# Substitutions in a minibinder against a TfoX N-terminal domain-containing protein

The target is a TfoX N-terminal domain-containing protein from unclassified Chloroflexota.

Target sequence: MAEQFRKALAGYPEAQVRVVFGCPCAFIRGNMVTGLFGDEWFIRLSPEQRPGLLKLKGAHPFEPMPGRPMREHVVLPAAIVGSPAKLRAYVEKAIVHGRSLPPRAPKAQRPAP

Starting binder: GEFDEEEDLELIDDTEDEILELVRDPELREDIRRYFERMRRLLRRLYREGDYERVRRLVEALRELYEEIDSLEAFREDEDIEIFVFFAFRSVFN

The two are predicted to dock like this:
């Protein structure tokens, strides 16, 4: 899956792929837009597009902290991940949404403890 | 030496304090406190058992989380902070 993820994001030079505690994630101007967590591929979608994805069999809110489902991040069904055309379309939706978000920049580096 | 349990516990305390400064939601704050308490219990157990390889990995993940705190400031009150915190915890507990 990690190679599939990097290949899917290679077409979007504005998306920076980082490994976050062992999990590949992609960021646009500091905003996380998609990532892998275990066997799950999650994407961040606009409020207008999230309901449509959530209605699909196998989609669910991303829930990295058990008991706290996230509002903006949705796990792609395995059927979508296994369909190159559908996967590409949803990754594109996440990229488009990410472009609309205000940039986030890190503050000055914190001194070591 | 290279391994100092009290210094590592202090890093856990400092990291927790800085992350809680970014979060106001009482339920999320309590969940974060519970995960950091689990991390303290794990660290104490690893030292007691002499599992210094896992101590090293725990401290590395903790330092990585601490160094990300300035970046996390941009996510103050944003649900994305949960991703960074829990991904760090998963890397330590798994």
């Amino acid at each position: 899956m990690a190679e599939q993820f990097r290949k899917a994001l290679a077409g979007y030079p504005e998306a920076q792929v980082r490994v976050v505690f062992g999990c590949p994630c992609a960021f646009i101007r500091g905003n996380m837009v998609t990532g892998l967590f275990g066997d799950e591929w999650f994407i961040r979608l606009s409020p207008e597009q999230r309901p449509g994805l959530l209605k699909l069999k196998g989609a669910h809110p991303f829930e990295p902290m058990p008991g706290r489902p996230m509002r903006e991040h949705v796990v792609l069904p395995a059927a979508i991940v296994g369909s190159p055309a559908k996967l590409r379309a949803y990754v594109e939706k996440a990229i488009v949404h990410g472009r609309s978000l205000p940039p986030r920049a890190p503050k000055a580096q914190r001194p070591a403890p | 030496g290279e391994f100092d349990e009290e210094e590592d516990l202090e890093l856990i305390d400092d990291t927790e304090d800085e992350i809680l400064e970014l979060v106001r939601d009482p339920e999320l704050r309590e969940d974060i406190r519970r995960y950091f308490e689990r991390m303290r219990r794990l660290l104490r157990r690893l030292y007691r058992e002499g599992d210094y390889e896992r101590v090293r990995r725990l401290v590395e993940a903790l330092r990585e989380l601490y160094e990300e705190i300035d970046s996390l400031e941009a996510f103050r009150e944003d649900e994305d902070i949960e991703i960074f915190v829990f991904f760090a915890f998963r890397s330590v507990f798994n």

Every structure and outcome here is a computational prediction, not an experimental measurement.

## 1. R76Q+A88F

Predicted binding is much stronger with R76Q+A88F, and this variant becomes the running best. Loop position 76 has no lasting target contact as either residue. Position 88, in helix 4, lies against target F21 before and after. A phenyl ring offers F21 more nonpolar surface than a methyl does, a plausible source of the gain, though neither substitution is tested alone.

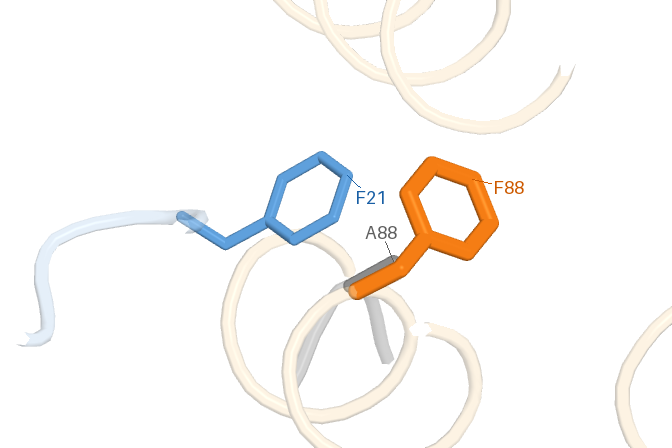
A88F beside target F21, with the old side chain gray, the new one orange and target residues blue. Only one of the repeated predictions is pictured each time, with dashes for its possible hydrogen bonds; the description keeps to bonds found in a majority of the models.

## 2. E79I+F88Y

E79I+F88Y is expected to reduce affinity sharply and is dropped. Binder E79, in helix 4, had rested against target M70 and hydrogen-bonded to H73 and the backbone of R71 and E72. Isoleucine's side chain cannot make such bonds, while Y88 adds a hydroxyl to the ring that met target F21. The variant has no reliable modelled placement, so the cause stays uncertain.

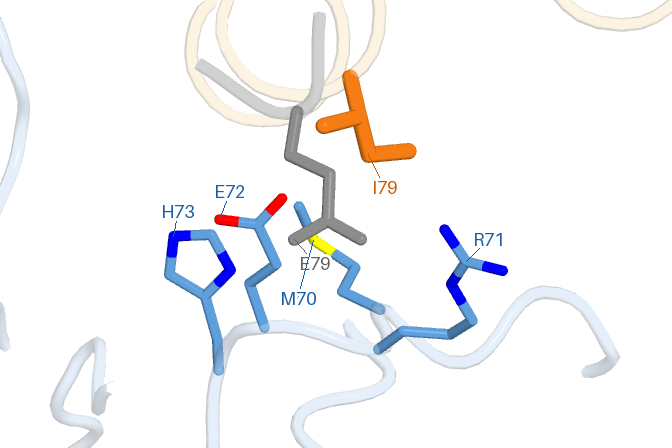
E79I with target M70, R71, E72 and H73.

## 3. D31Q+F86G

D31Q+F86G is expected to enhance affinity and is carried forward as the running best. In helix 2, D31 only grazed target M65, whereas Q31 lies against it and hydrogen-bonds to the P66 backbone. In helix 4, G86 gives up most of the ring's contact with target P64, M65 and M70. The longer, neutral amide may suit this loop, or removing the ring may let it settle closer.

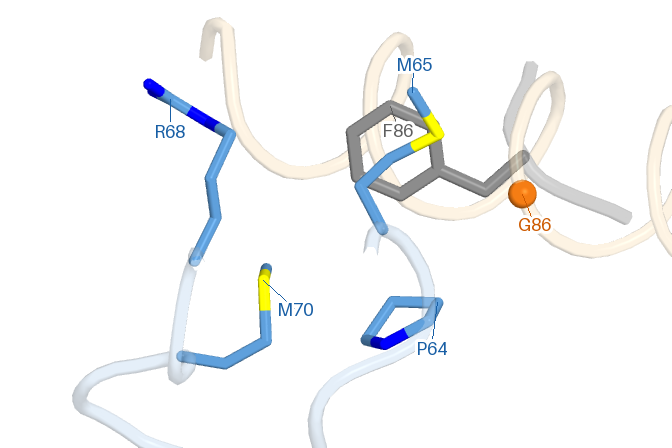
F86G with target P64, M65, R68 and M70.

## 4. S71Y+F88Y

With S71Y+F88Y, predicted binding is far weaker, and the running best stands. Binder S71, in helix 3, only brushed target P106, and F88 met target F21. The model cannot place this variant with confidence. Both such cases so far share F88Y, which casts suspicion on the hydroxyl, although a bulky Y71 could also interfere.

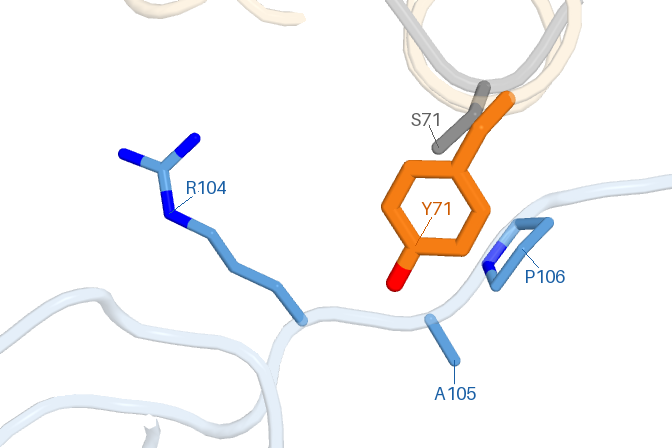
S71Y near target R104, A105 and P106, with the variant overlaid on the earlier design's pose.

## 5. E18F+E27Q

E18F+E27Q leaves predicted binding essentially unchanged and is not kept. In helix 1, F18 loses the salt bridge that E18 made with target R110. In helix 2, Q27 hydrogen-bonds to target R68, which E27 scarcely reached. The changes may offset each other, or both may matter little.

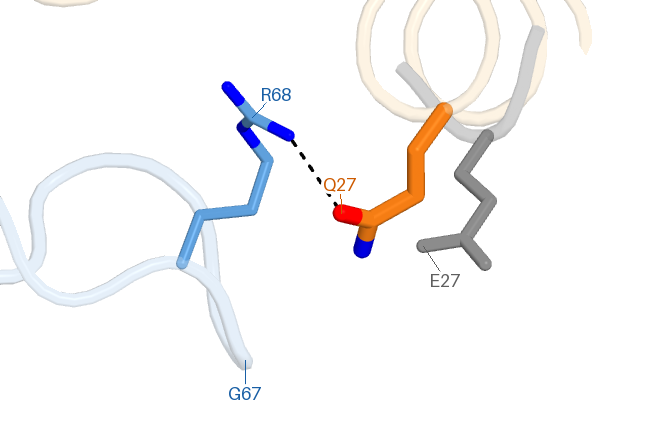
E27Q with target G67 and R68.

## 6. E18H+Q31Y

E18H+Q31Y is expected neither to help nor to hurt, so the running best stays. Binder H18 also forgoes the bridge to target R110. Binder Y31 preserves the contact with target M65 and the hydrogen bond to the P66 backbone, and reaches R68 as well. Position 31 appears to accept either an amide or a phenol.

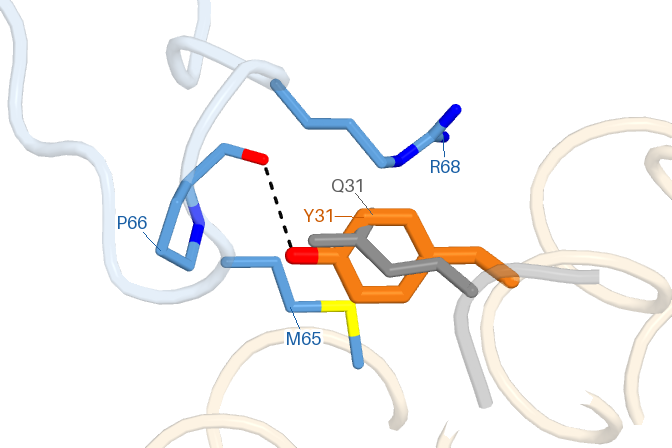
Q31Y with target M65, P66 and R68.

## 7. D80E+F87R

Predicted binding falls steeply with D80E+F87R, which is discarded. In helix 4, F87 had nestled among target V20, F21, C23, C25, F37, F42 and F62. R87 retains only F21, C23 and F37, adding a hydrogen bond to the F21 backbone. Binder E80 trades the salt bridge with target R104 for contact with F27 and M32, and the whole binder shifts. Placing a charge in a hydrophobic pocket is the likelier problem, but D80E may contribute.

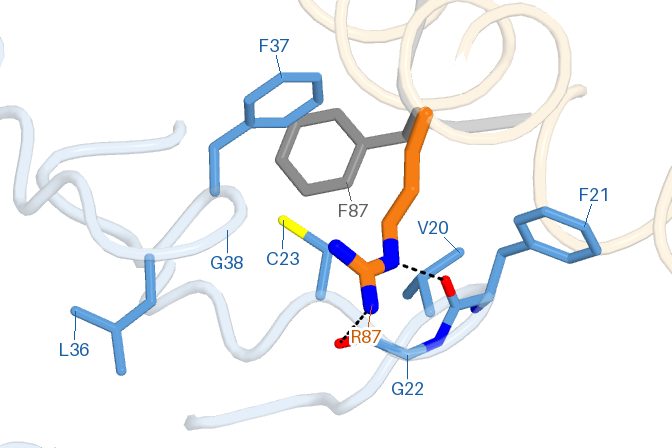
F87R with target V20, F21, C23, L36 and F37.

## 8. E18D+F89V

Expected affinity holds about level with E18D+F89V, and neither substitution is retained. The shorter binder D18 does not bridge to target R110, and V89 in helix 4 loses the ring's contact with target M65. With phenylalanine, histidine and aspartate all tolerated at 18, that salt bridge looks dispensable.

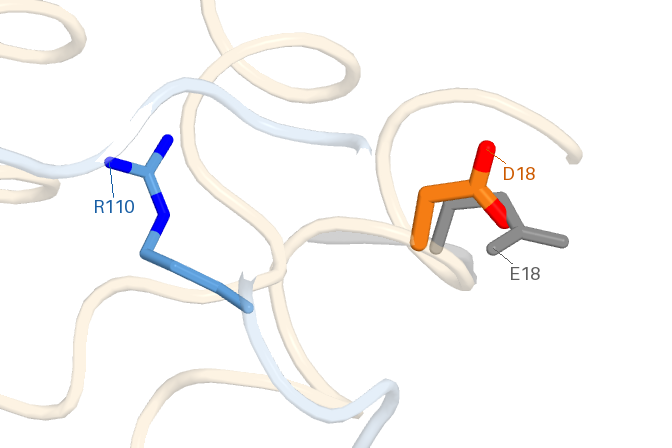
E18D with target R110.

## 9. F75R+F88L

F75R+F88L is expected to hurt binding and is set aside. Binder loop residue F75 lay against target R104. R75 stays there and hydrogen-bonds to target N31, but brings positive charges together. Binder L88 still touches target F21, with a smaller, nonaromatic side chain. Repulsion, poorer coverage of F21 or both could explain the loss.

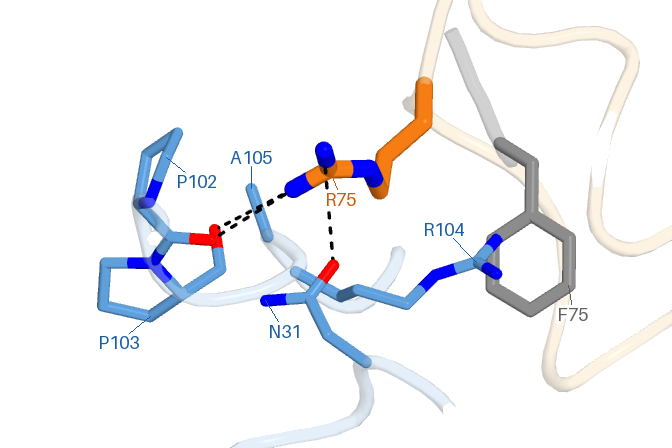
F75R with target N31, P102, P103, R104 and A105.

## 10. E79Q+F89V

Predicted binding is about the same with E79Q+F89V, leaving the running best in place. Binder Q79 remains against target M70. Removing its charge ends both a salt bridge with target R71 and an unfavorable approach to E72, effects that may cancel. Binder V89 again lets go of target M65 without evident cost.

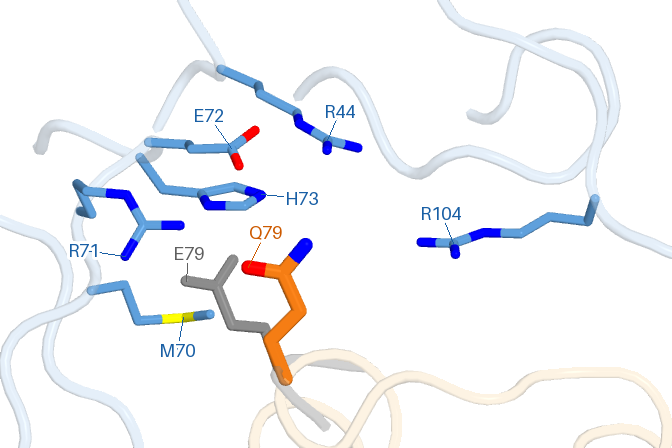
E79Q with target M70, R71, E72 and H73.

## 11. E73K+F87L

E73K+F87L makes no clear difference to expected affinity and is not adopted. In helix 3, K73 replaces a salt bridge to target R110 with a backbone hydrogen bond. Binder L87 keeps target V20, F21, C23 and F37 but no longer reaches C25, F42 or F62. Set beside the arginine variant, this suggests that the pocket needs nonpolar character more than an aromatic ring.

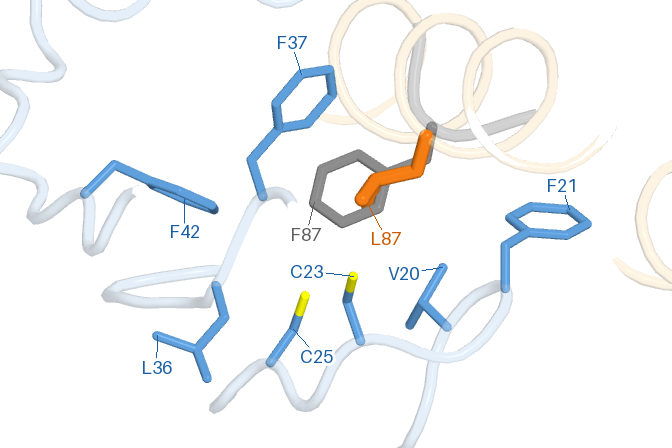
F87L with target V20, F21, C23, C25, F37 and F42.

## 12. S71G+E82Y

S71G+E82Y is expected to reduce affinity greatly, so it goes no further. In helix 4, E82 had lain along target M65, R68 and M70 and formed a salt bridge with R68. Y82 keeps only M70. Binder G71 loses a marginal contact with target P106 and may loosen helix 3. Losing the hold on R68 is a reasonable explanation, but both variants altering S71 fare poorly, so that position may matter too.

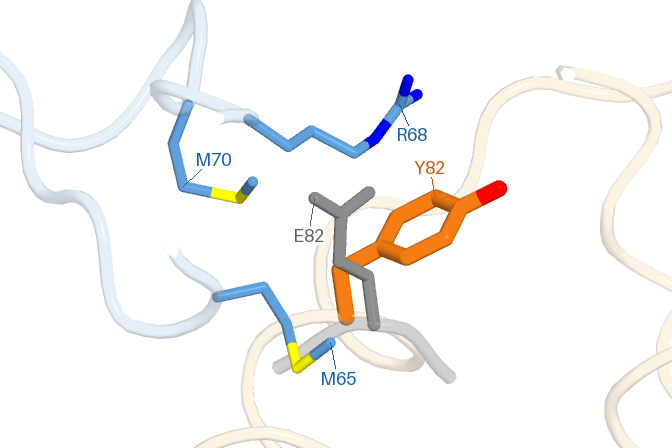
E82Y with target M65, R68 and M70.

## 13. D70E+I83L

Predicted binding hardly moves with D70E+I83L, and the running best is unchanged. In helix 3, E70 loses the contact and salt bridge that D70 had with target R110, further evidence that this arginine is a minor partner. In helix 4, L83 releases target H73 but stays against M32, F62 and M70, a nonpolar patch that seems to accept either isomer.

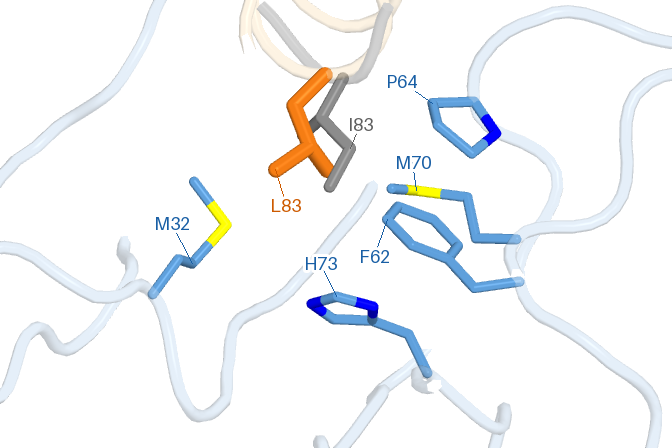
I83L with target M32, F62, P64, M70 and H73.

## 14. F75L+F84Y

F75L+F84Y is predicted to bind about as well as the running best and does not replace it. Binder L75 exchanges the ring's contact with target R104 for a backbone hydrogen bond. In helix 4, Y84 keeps target V20, loses M32 and hydrogen-bonds to target R18. A polar partner within reach may be why a hydroxyl is tolerated here.

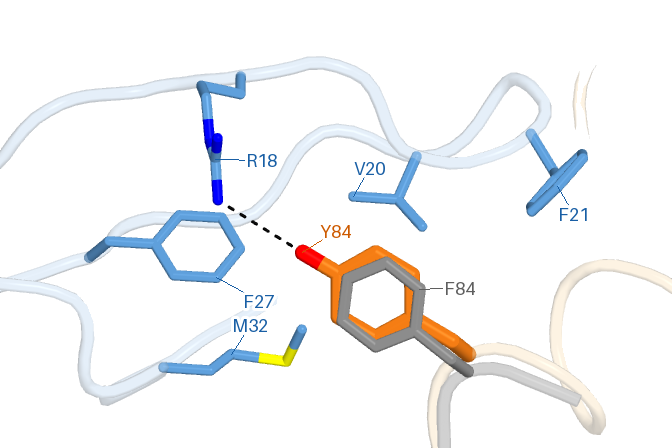
F84Y with target R18, V20, F21, F27 and M32.

## 15. E27R+L28V

Much weaker binding is predicted for E27R+L28V, which is dropped. In helix 2, L28 had rested on target M65 and R68, while E27 just skimmed R68. Neither replacement holds a target contact, and the binder changes position. Valine may be too short, and arginine may be repelled by target R68.

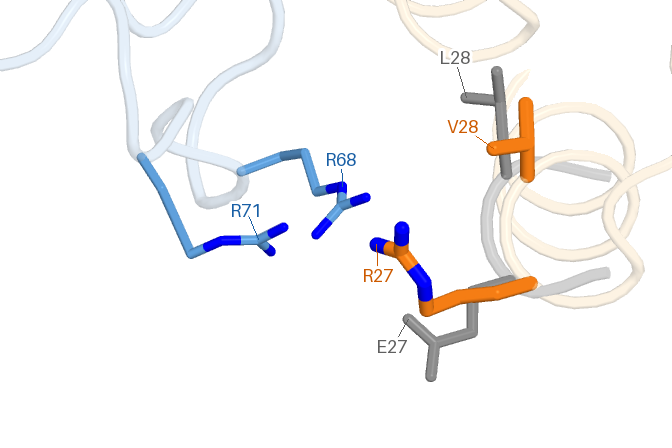
L28V and E27R near target R68 and R71, with the old binder overlaid on the new pose.

## 16. L28R+S91G

L28R+S91G is expected to hurt binding substantially and is not kept. Binder R28 loses target M65 and puts its positive charge beside R68. In helix 4, G91 gives up the serine's contact with target F21 and may weaken the helix. Both replacements of L28 lose M65 and accompany large declines, which suggests that leucine matters, though neither is tested alone.

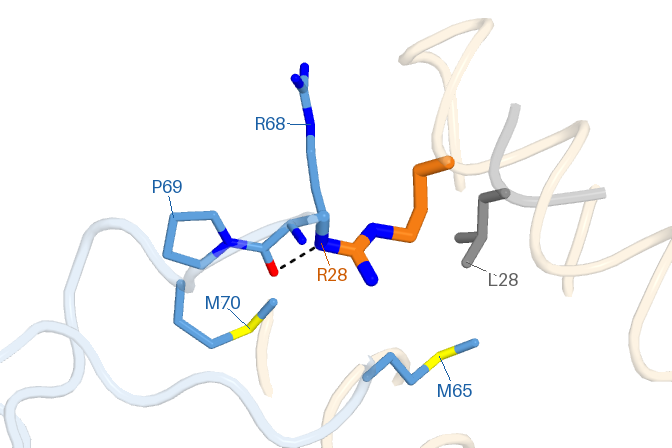
L28R with target M65, R68, P69 and M70.

## The overall best and what the target wants

The overall best is variant 3, which carries D31Q+R76Q+F86G+A88F. Its modelled interface is confident, and its predicted binding is much stronger than that of the starting binder.

Final binder: GEFDEEEDLELIDDTEDEILELVRDPELREQIRRYFERMRRLLRRLYREGDYERVRRLVEALRELYEEIDSLEAFQEDEDIEIFVGFFFRSVFN

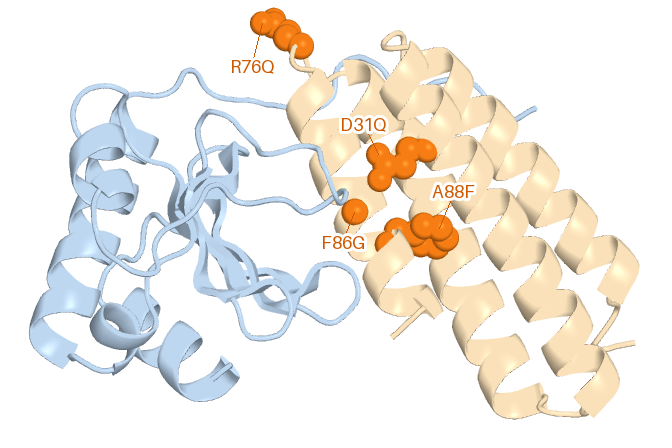
The final complex, with the target pale blue, the binder pale orange and side chains that differ from the start as orange spheres.

Because substitutions come in pairs, preferences at single positions remain inferences. The predictions favor a nonpolar face on binder helix 4: phenylalanine or leucine at 87 for the pocket around target V20, C23 and F37, isoleucine or leucine at 83 for M32, F62 and M70, phenylalanine or tyrosine at 84 for V20, and phenylalanine at 88 for F21. Position 86 needs no large side chain, at least alongside Q31.

At the target's M65–R68 loop, they favor leucine at binder position 28, glutamate at 82 to pair with R68, and glutamine or tyrosine at 31 to bond with the P66 backbone. Binder salt bridges from 18, 70 and 73 to target R110 appear optional, as do the charge at 79 and the ring at 89.

The predictions argue against arginine at binder position 87, or at 27, 28 and 75 near the target's own arginines. They also discourage shortening L28, replacing E82 with tyrosine, and putting tyrosine or leucine at 88. Binder E79I, D80E, S91G and changes to S71 appear only in variants with weaker predicted binding, so they too call for caution.